Mutations in a nanobody designed against a Microcoleus aspartyl protease

The target was an aspartyl protease from an unclassified Microcoleus, possibly a single domain of it.

Target sequence: MIQGRFDEERNQVFFEISLVANDGELIFVDALLDTGFTGWLAMNSQDLDFNWPLVDDQYPMNTARGEGDFSIYIGTVQIDGQEFNVPVVVGDEIPEIIIGMEWLKTKRLVVDLVAGILSLG

Starting nanobody, numbered sequentially like the target: QVQLVETGGGLVQAGGSLRLSCAASGSTSSINVIGWFRQAPGKEREFVATISWRGGSTYYADSVKGRFTISRDNGKNMVYLQMHSLKPEDTAIYYCAARTGLTSVTSLKNPYWGQGTQVTVSS

Folding the sequences together gives this model.
């Protein structure tokens, strides 16, 4: 179980996770929890520096601004001391490092701003 | 611009303990990770431990795991390295380092560095 952070200025919930580069190097990132994203992990092309293997470089995806082309990589994520290999959606229009609904199929999300409880686990 | 000042170095006998402190000032809200590197005479600077500024995640070099603990005080912009079970091979200048972008926790590229503090472990 990991603790989340509520960003009052942005009105958004973040969880700190680790990304593991292909050479084993570890990077701590503050990931936006976005239940509107149906995948595992998304990031801006400018943030991609992990030498992860590319699976698809012209993956169409519908966004609020219309259909766009994205790249799919296989990335390595550490959460709560566990390592996961997941599809990563990469595109120039993605404003944050984002974690989505696929994580919630096996992990419980608690967002209770009244009680001040933010957890994923 | 981030300024880092280390304190707490000194001479200690093998098996002893020492606590290093790093005070950060300047544009501290931009810090992503902050931690410790060390350099023994005639050797390259090597990673020791790091902590994420906001989230508190920690990462340690294998050579110090279980003996060293990194921590932070969010309200005082302070980072600490608590060292236990010190060995002569821990003798080095210890440097505080801060980084503002997404980067490997062990990277030496373009951090802000402190001046260093000497730790000497006698047998």
């Amino acid at each position: 179980m990991i603790q989340g952070r509520f960003d009052e200025e942005r009105n958004q919930v973040f969880f700190e996770i680790s990304l593991v580069a292909n050479d084993g190097e570890l990077i701590f990132v503050d990931a936006l929890l976005d239940t509107g994203f149906t995948g595992w992990l998304a990031m801006n092309s400018q943030d991609l520096d992990f030498n992860w293997p590319l699976v698809d470089d012209q993956y169409p995806m519908n966004t609020a601004r219309g259909e766009g082309d994205f790249s799919i990589y296989i990335g390595t994520v550490q959460i709560d001391g566990q390592e996961f290999n997941v599809p990563v959606v990469v595109g120039d229009e993605i404003p944050e490092i984002i974690i989505g609904m696929e994580w919630l199929k096996t992990k419980r999300l608690v967002v209770d701003l009244v009680a001040g409880i933010l957890s994923l686990g | 611009q981030v300024q880092l000042v280390e304190t707490g170095g000194g001479l200690v006998q093998a098996g002893g303990s020492l606590r290093l402190s790093c005070a950060a000032s300047g544009s501290t809200s931009s810090i992503n990770v902050i931690g410790w590197f060390r350099q023994a005479p005639g050797k390259e600077r090597e990673f020791v431990a790091t902590i994420s500024w906001r989230g508190g995640s920690t990462y340690y070099a294998d050579s110090v795991k279980g003996r060293f603990t990194i921590s932070r005080d969010n309200g005082k912009n302070m980072v600490y390295l608590q060292m236990h079970s010190l060995k002569p091979e821990d003798t080095a200048i210890y440097y505080c380092a801060a980084r503002t972008g997404l980067t490997s926790v062990t990277s030496l590229k373009n951090p802000y560095w402190g001046q260093g503090t000497q730790v000497t472990v006698s047998s």

All structures and binding outcomes here were computed, and none was measured.

Design 1. R54E reversed the charge of a nanobody CDR2 residue that lay near the target's like-charged R5. The mutation was expected to reduce affinity sharply, and the starting design remained the running best. No reliable binding geometry emerged. Although glutamate might have paired with R5, the target's nearby D30 may have repelled it.

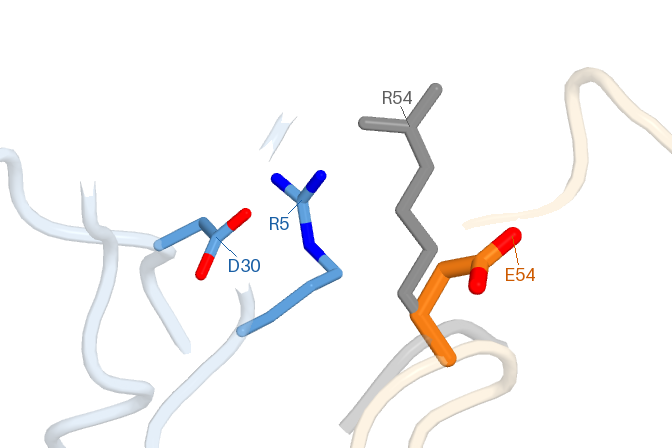
R54E beside target R5 and D30, with the old side chain gray, the new one orange and target residues blue. Throughout, dashed lines are the polar contacts of just the one model drawn; the text goes by what most predictions agree on, which may be fewer bonds.

Design 2. S57F/L102I altered two loops. In CDR2, S57 had hydrogen-bonded to target E16, partly through backbone, and rested against F28; in CDR3, L102 had leaned on target V29 and D47. Predicted affinity fell steeply, and the pair was dropped. The complex could not be modelled with confidence. Phenylalanine lacks serine's hydroxyl and isoleucine branches closer to the backbone than leucine, so either could have disturbed the fit.

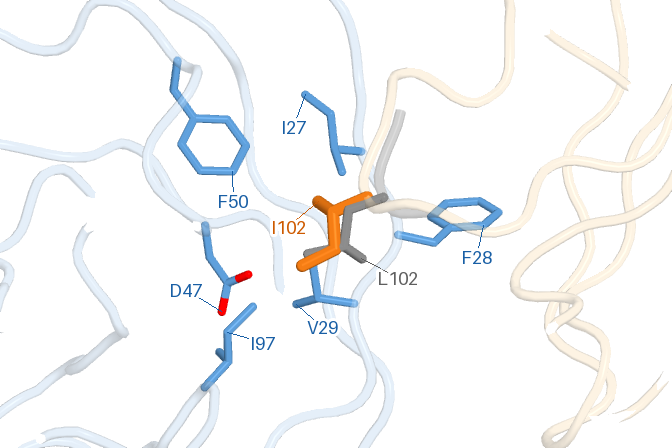
L102I among target I27, F28, V29, D47, F50 and I97.

Design 3. S107T added a methyl group to a CDR3 serine with no consistent target contact. This was expected to reduce affinity and was not kept. T107 grazed target E25, and nanobody G55 gained a backbone hydrogen bond to E16, neither of which explained the loss.

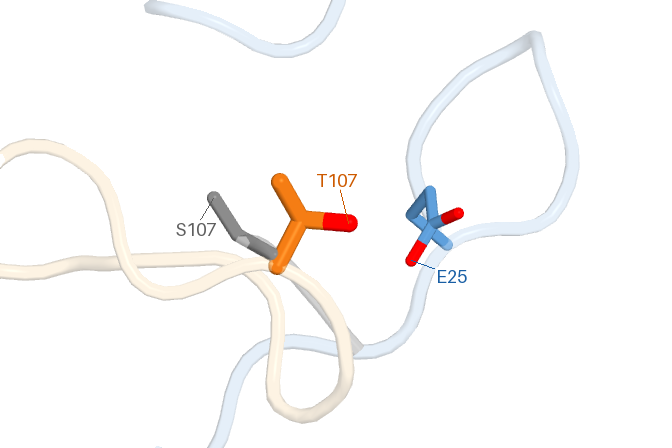
S107T near target E25.

Design 4. T50N replaced a CDR2 threonine that just brushed target F28. A large drop in affinity was predicted, so threonine stayed. The variant's placement was uncertain, but a more polar, unbranched-at-Cβ side chain plausibly suited this spot beside an aromatic ring poorly.

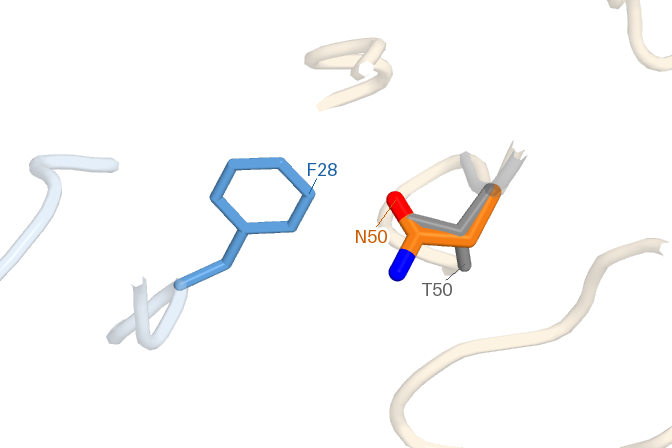
T50N beside target F28, with the variant superimposed on the earlier design's pose.

Design 5. R54H put a largely neutral ring in place of the arginine near target R5. Affinity was expected to stay about the same, and the running best stood. H54 lay against target R5 and D30, and nanobody T106 gained a hydrogen bond to E25, while S57 lost its backbone bond to E16. These changes may have cancelled out.

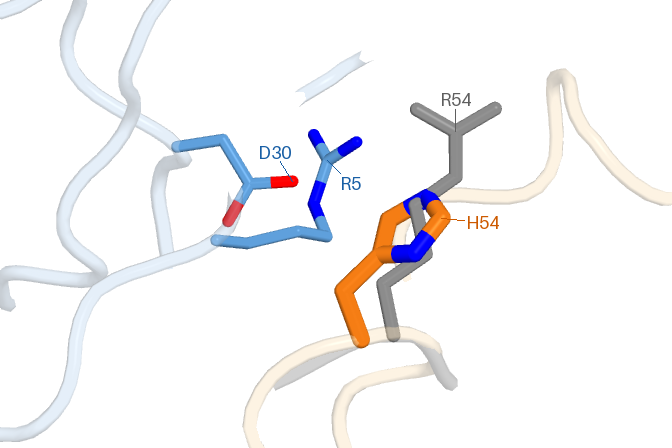
R54H with target R5 and D30.

Design 6. R54G removed the side chain facing target R5 altogether. The expected result was reduced affinity, and arginine was retained. The model gave no dependable interface. Taken together, the three substitutions suggested that position 54 benefited from a sizeable, non-acidic side chain, and that repulsion from R5 mattered little.

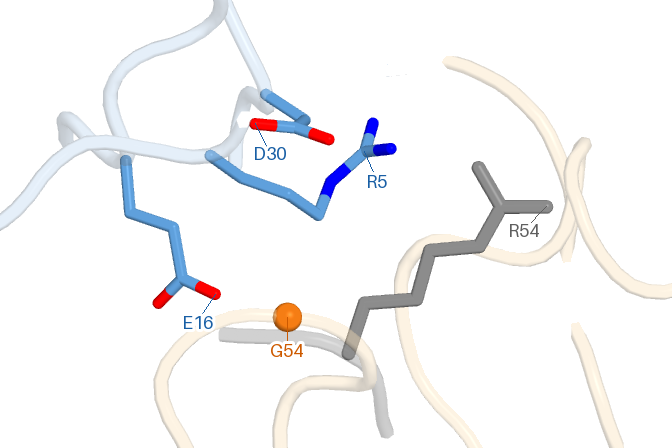
R54G near target R5, E16 and D30.

Design 7. S52Q/S104H enlarged two serines. S52 in CDR2 had hydrogen-bonded to target E16 and touched F28, while S104 in CDR3 had lain against target E25 and hydrogen-bonded to it. The pair was expected to reduce affinity greatly and was discarded. No convincing complex formed in the model. Crowding was a possible cause, though it could not be assigned to either position.

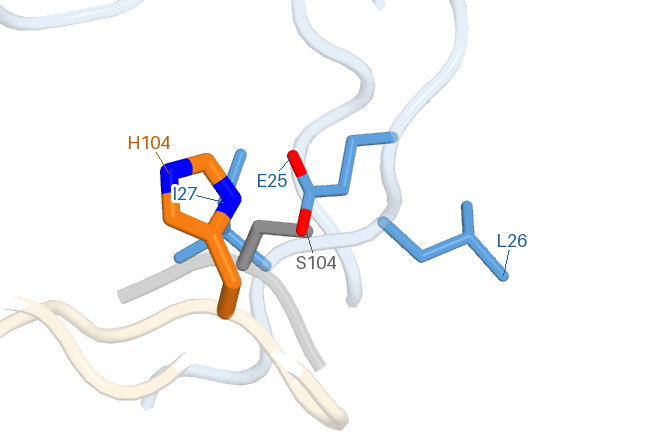
S104H beside target E25, L26 and I27.

Design 8. S57F/S104G removed hydroxyls from the serines bonded to target E16 and E25, respectively. Predicted affinity was far below that of the running best, and both serines stayed. The binding mode was unresolved. Losing polar contacts at two acidic residues at once may have been too costly.

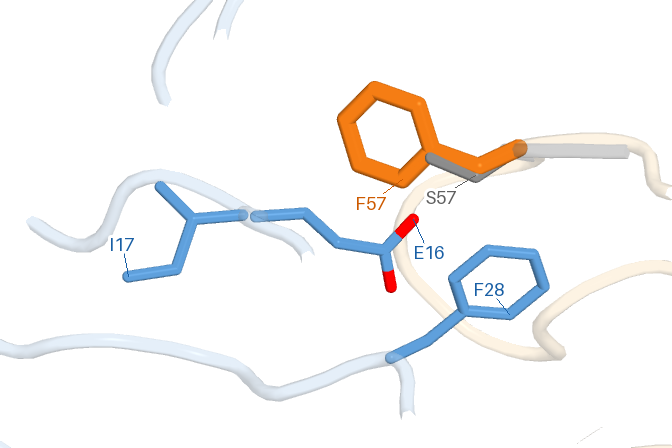
S57F near target E16, I17 and F28, with the variant superimposed on the earlier design's pose.

Design 9. V33F/S57E changed a CDR1 valine that lightly touched target F28, along with the serine bonded to E16. A severe reduction in affinity was expected, and neither mutation was carried forward. New contacts could not be assigned reliably. E57 probably faced repulsion from E16, and the bulk of F33 may also have interfered.

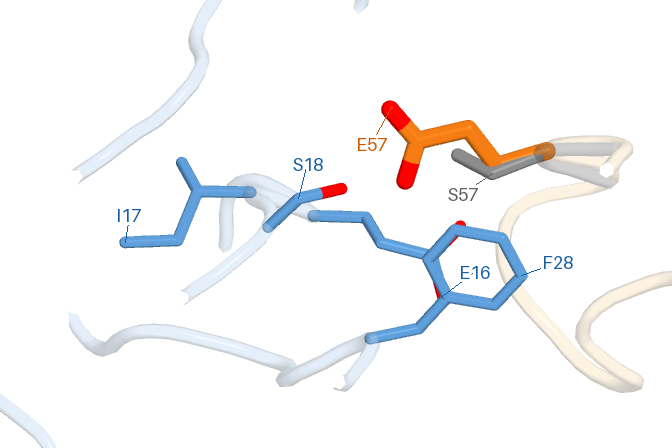
S57E near target E16, I17, S18 and F28, with the variant superimposed on the earlier design's pose.

Design 10. S57E/T106S combined the same replacement of E16's partner with the trimming of a CDR3 threonine that skimmed target E25. This too was expected to reduce affinity heavily, without a trustworthy pose, and was set aside. All four designs that replaced S57 had fared very poorly. That suggested a need for a small hydrogen-bonding residue there, although each had carried a second mutation.

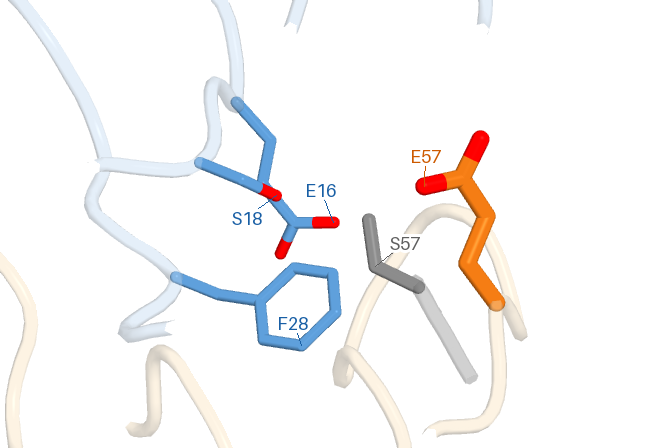
S57E with target E16, S18 and F28.

Design 11. T50V/S104K exchanged the threonine at the edge of target F28 for similarly shaped valine, and the serine bonded to E25 for lysine. The pair was expected to enhance affinity and became the running best. K104 formed a salt bridge with D23 in a target loop and lay along E25 and I27, while nanobody T106 gained a hydrogen bond to E25. V50 still only brushed F28. A long, positive side chain probably suited this acidic patch, but valine's share of the gain was not separated from lysine's.

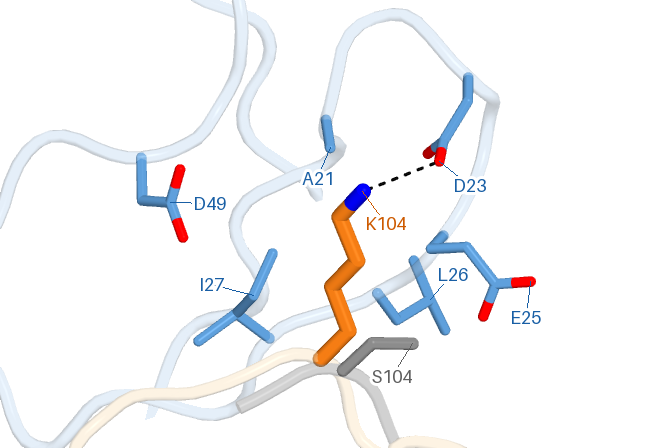
S104K among target A21, D23, E25, L26, I27 and D49.

Design 12. R99A, made on top of T50V/S104K, shortened a CDR3 arginine that had no lasting contact with the target. Enhanced affinity was predicted, making this the running best. A99 made no stable contact either, so the interface offered no direct explanation; an effect on the shape of CDR3 was one possibility.

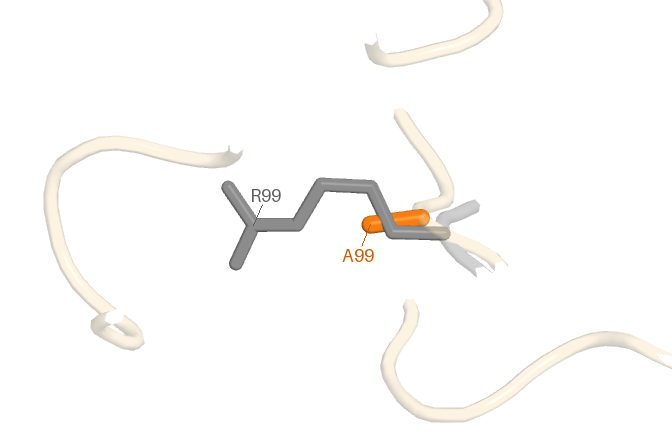
R99A, with no target residue close enough to be drawn.

Design 13. G55L added a hydrophobic side chain to a CDR2 glycine in glancing contact with target E16. It was expected to reduce affinity relative to the running best, so glycine remained. L55 pressed against E16, and nanobody S57 lost its backbone hydrogen bond to that residue. Leucine was probably a poor neighbor for the carboxylate and may have shifted the loop.

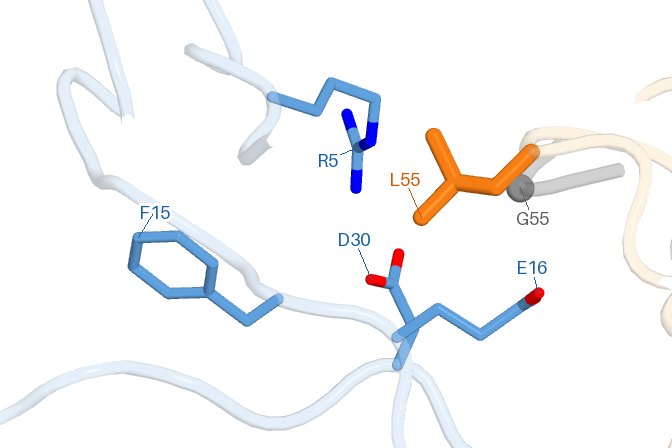
G55L near target R5, F15, E16 and D30.

Design 14. S52A/G56A placed two alanines in CDR2, where S52 had bonded to target E16 and touched F28, and G56 had scarcely reached E16. Predicted affinity was essentially unchanged, and the pair was not adopted. A52 kept the F28 contact but lost the hydrogen bond, A56 made a backbone hydrogen bond to E16, and nanobody V50 settled against F28. The new contacts may have compensated for the missing hydroxyl.

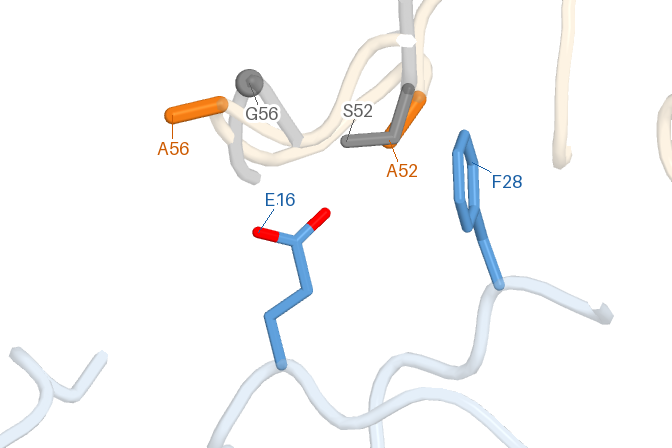
S52A/G56A beside target E16 and F28.

Design 15. L102E introduced a charge at the CDR3 leucine that, in the running best, nestled against target I27, V29, D47 and I97. The mutation was expected to reduce affinity drastically and was rejected. No credible complex was obtained. Glutamate probably sacrificed hydrophobic packing while bringing a negative charge close to D47.

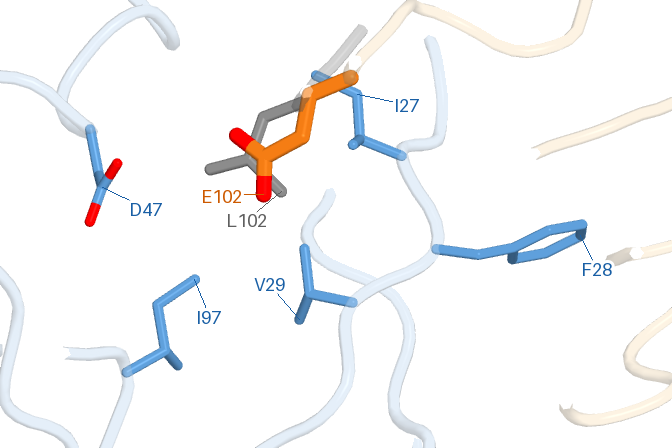
L102E among target I27, F28, V29, D47 and I97.

The best design overall was design 12, T50V/R99A/S104K, with a confidently modelled interface and a predicted affinity far above that of the start.

Final nanobody sequence: QVQLVETGGGLVQAGGSLRLSCAASGSTSSINVIGWFRQAPGKEREFVAVISWRGGSTYYADSVKGRFTISRDNGKNMVYLQMHSLKPEDTAIYYCAAATGLTKVTSLKNPYWGQGTQVTVSS

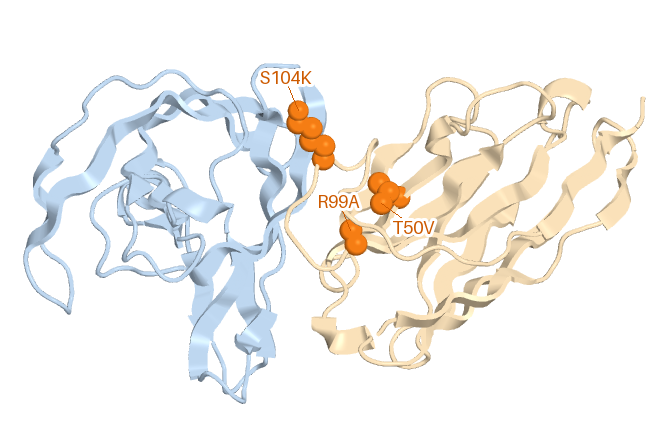
The final complex, with the target pale blue, the nanobody pale orange and the side chains that differ from the start as orange spheres.

The predictions favored a binder that covered the target strand around L26 and F28 and gave the flanking acidic residues polar partners. Nanobody V33, S52, S57 and V105 packed around F28. Y59 and V105 covered L26, to which V105 also made a backbone-to-backbone hydrogen bond; neither was mutated. Hydrophobic L102 suited the patch formed by target I27, V29 and I97. Target E16 was best served by small CDR2 residues, notably S57, while D23 and E25 were matched by K104 and T106. Arginine or histidine served at nanobody position 54, and alanine was preferred to arginine at 99.

The predictions disfavored glutamate at nanobody positions 54 and 102, glycine at 54, asparagine at 50, leucine at 55 and threonine at 107. On the weaker evidence of paired mutations, they also argued against bulky or acidic replacements for S57.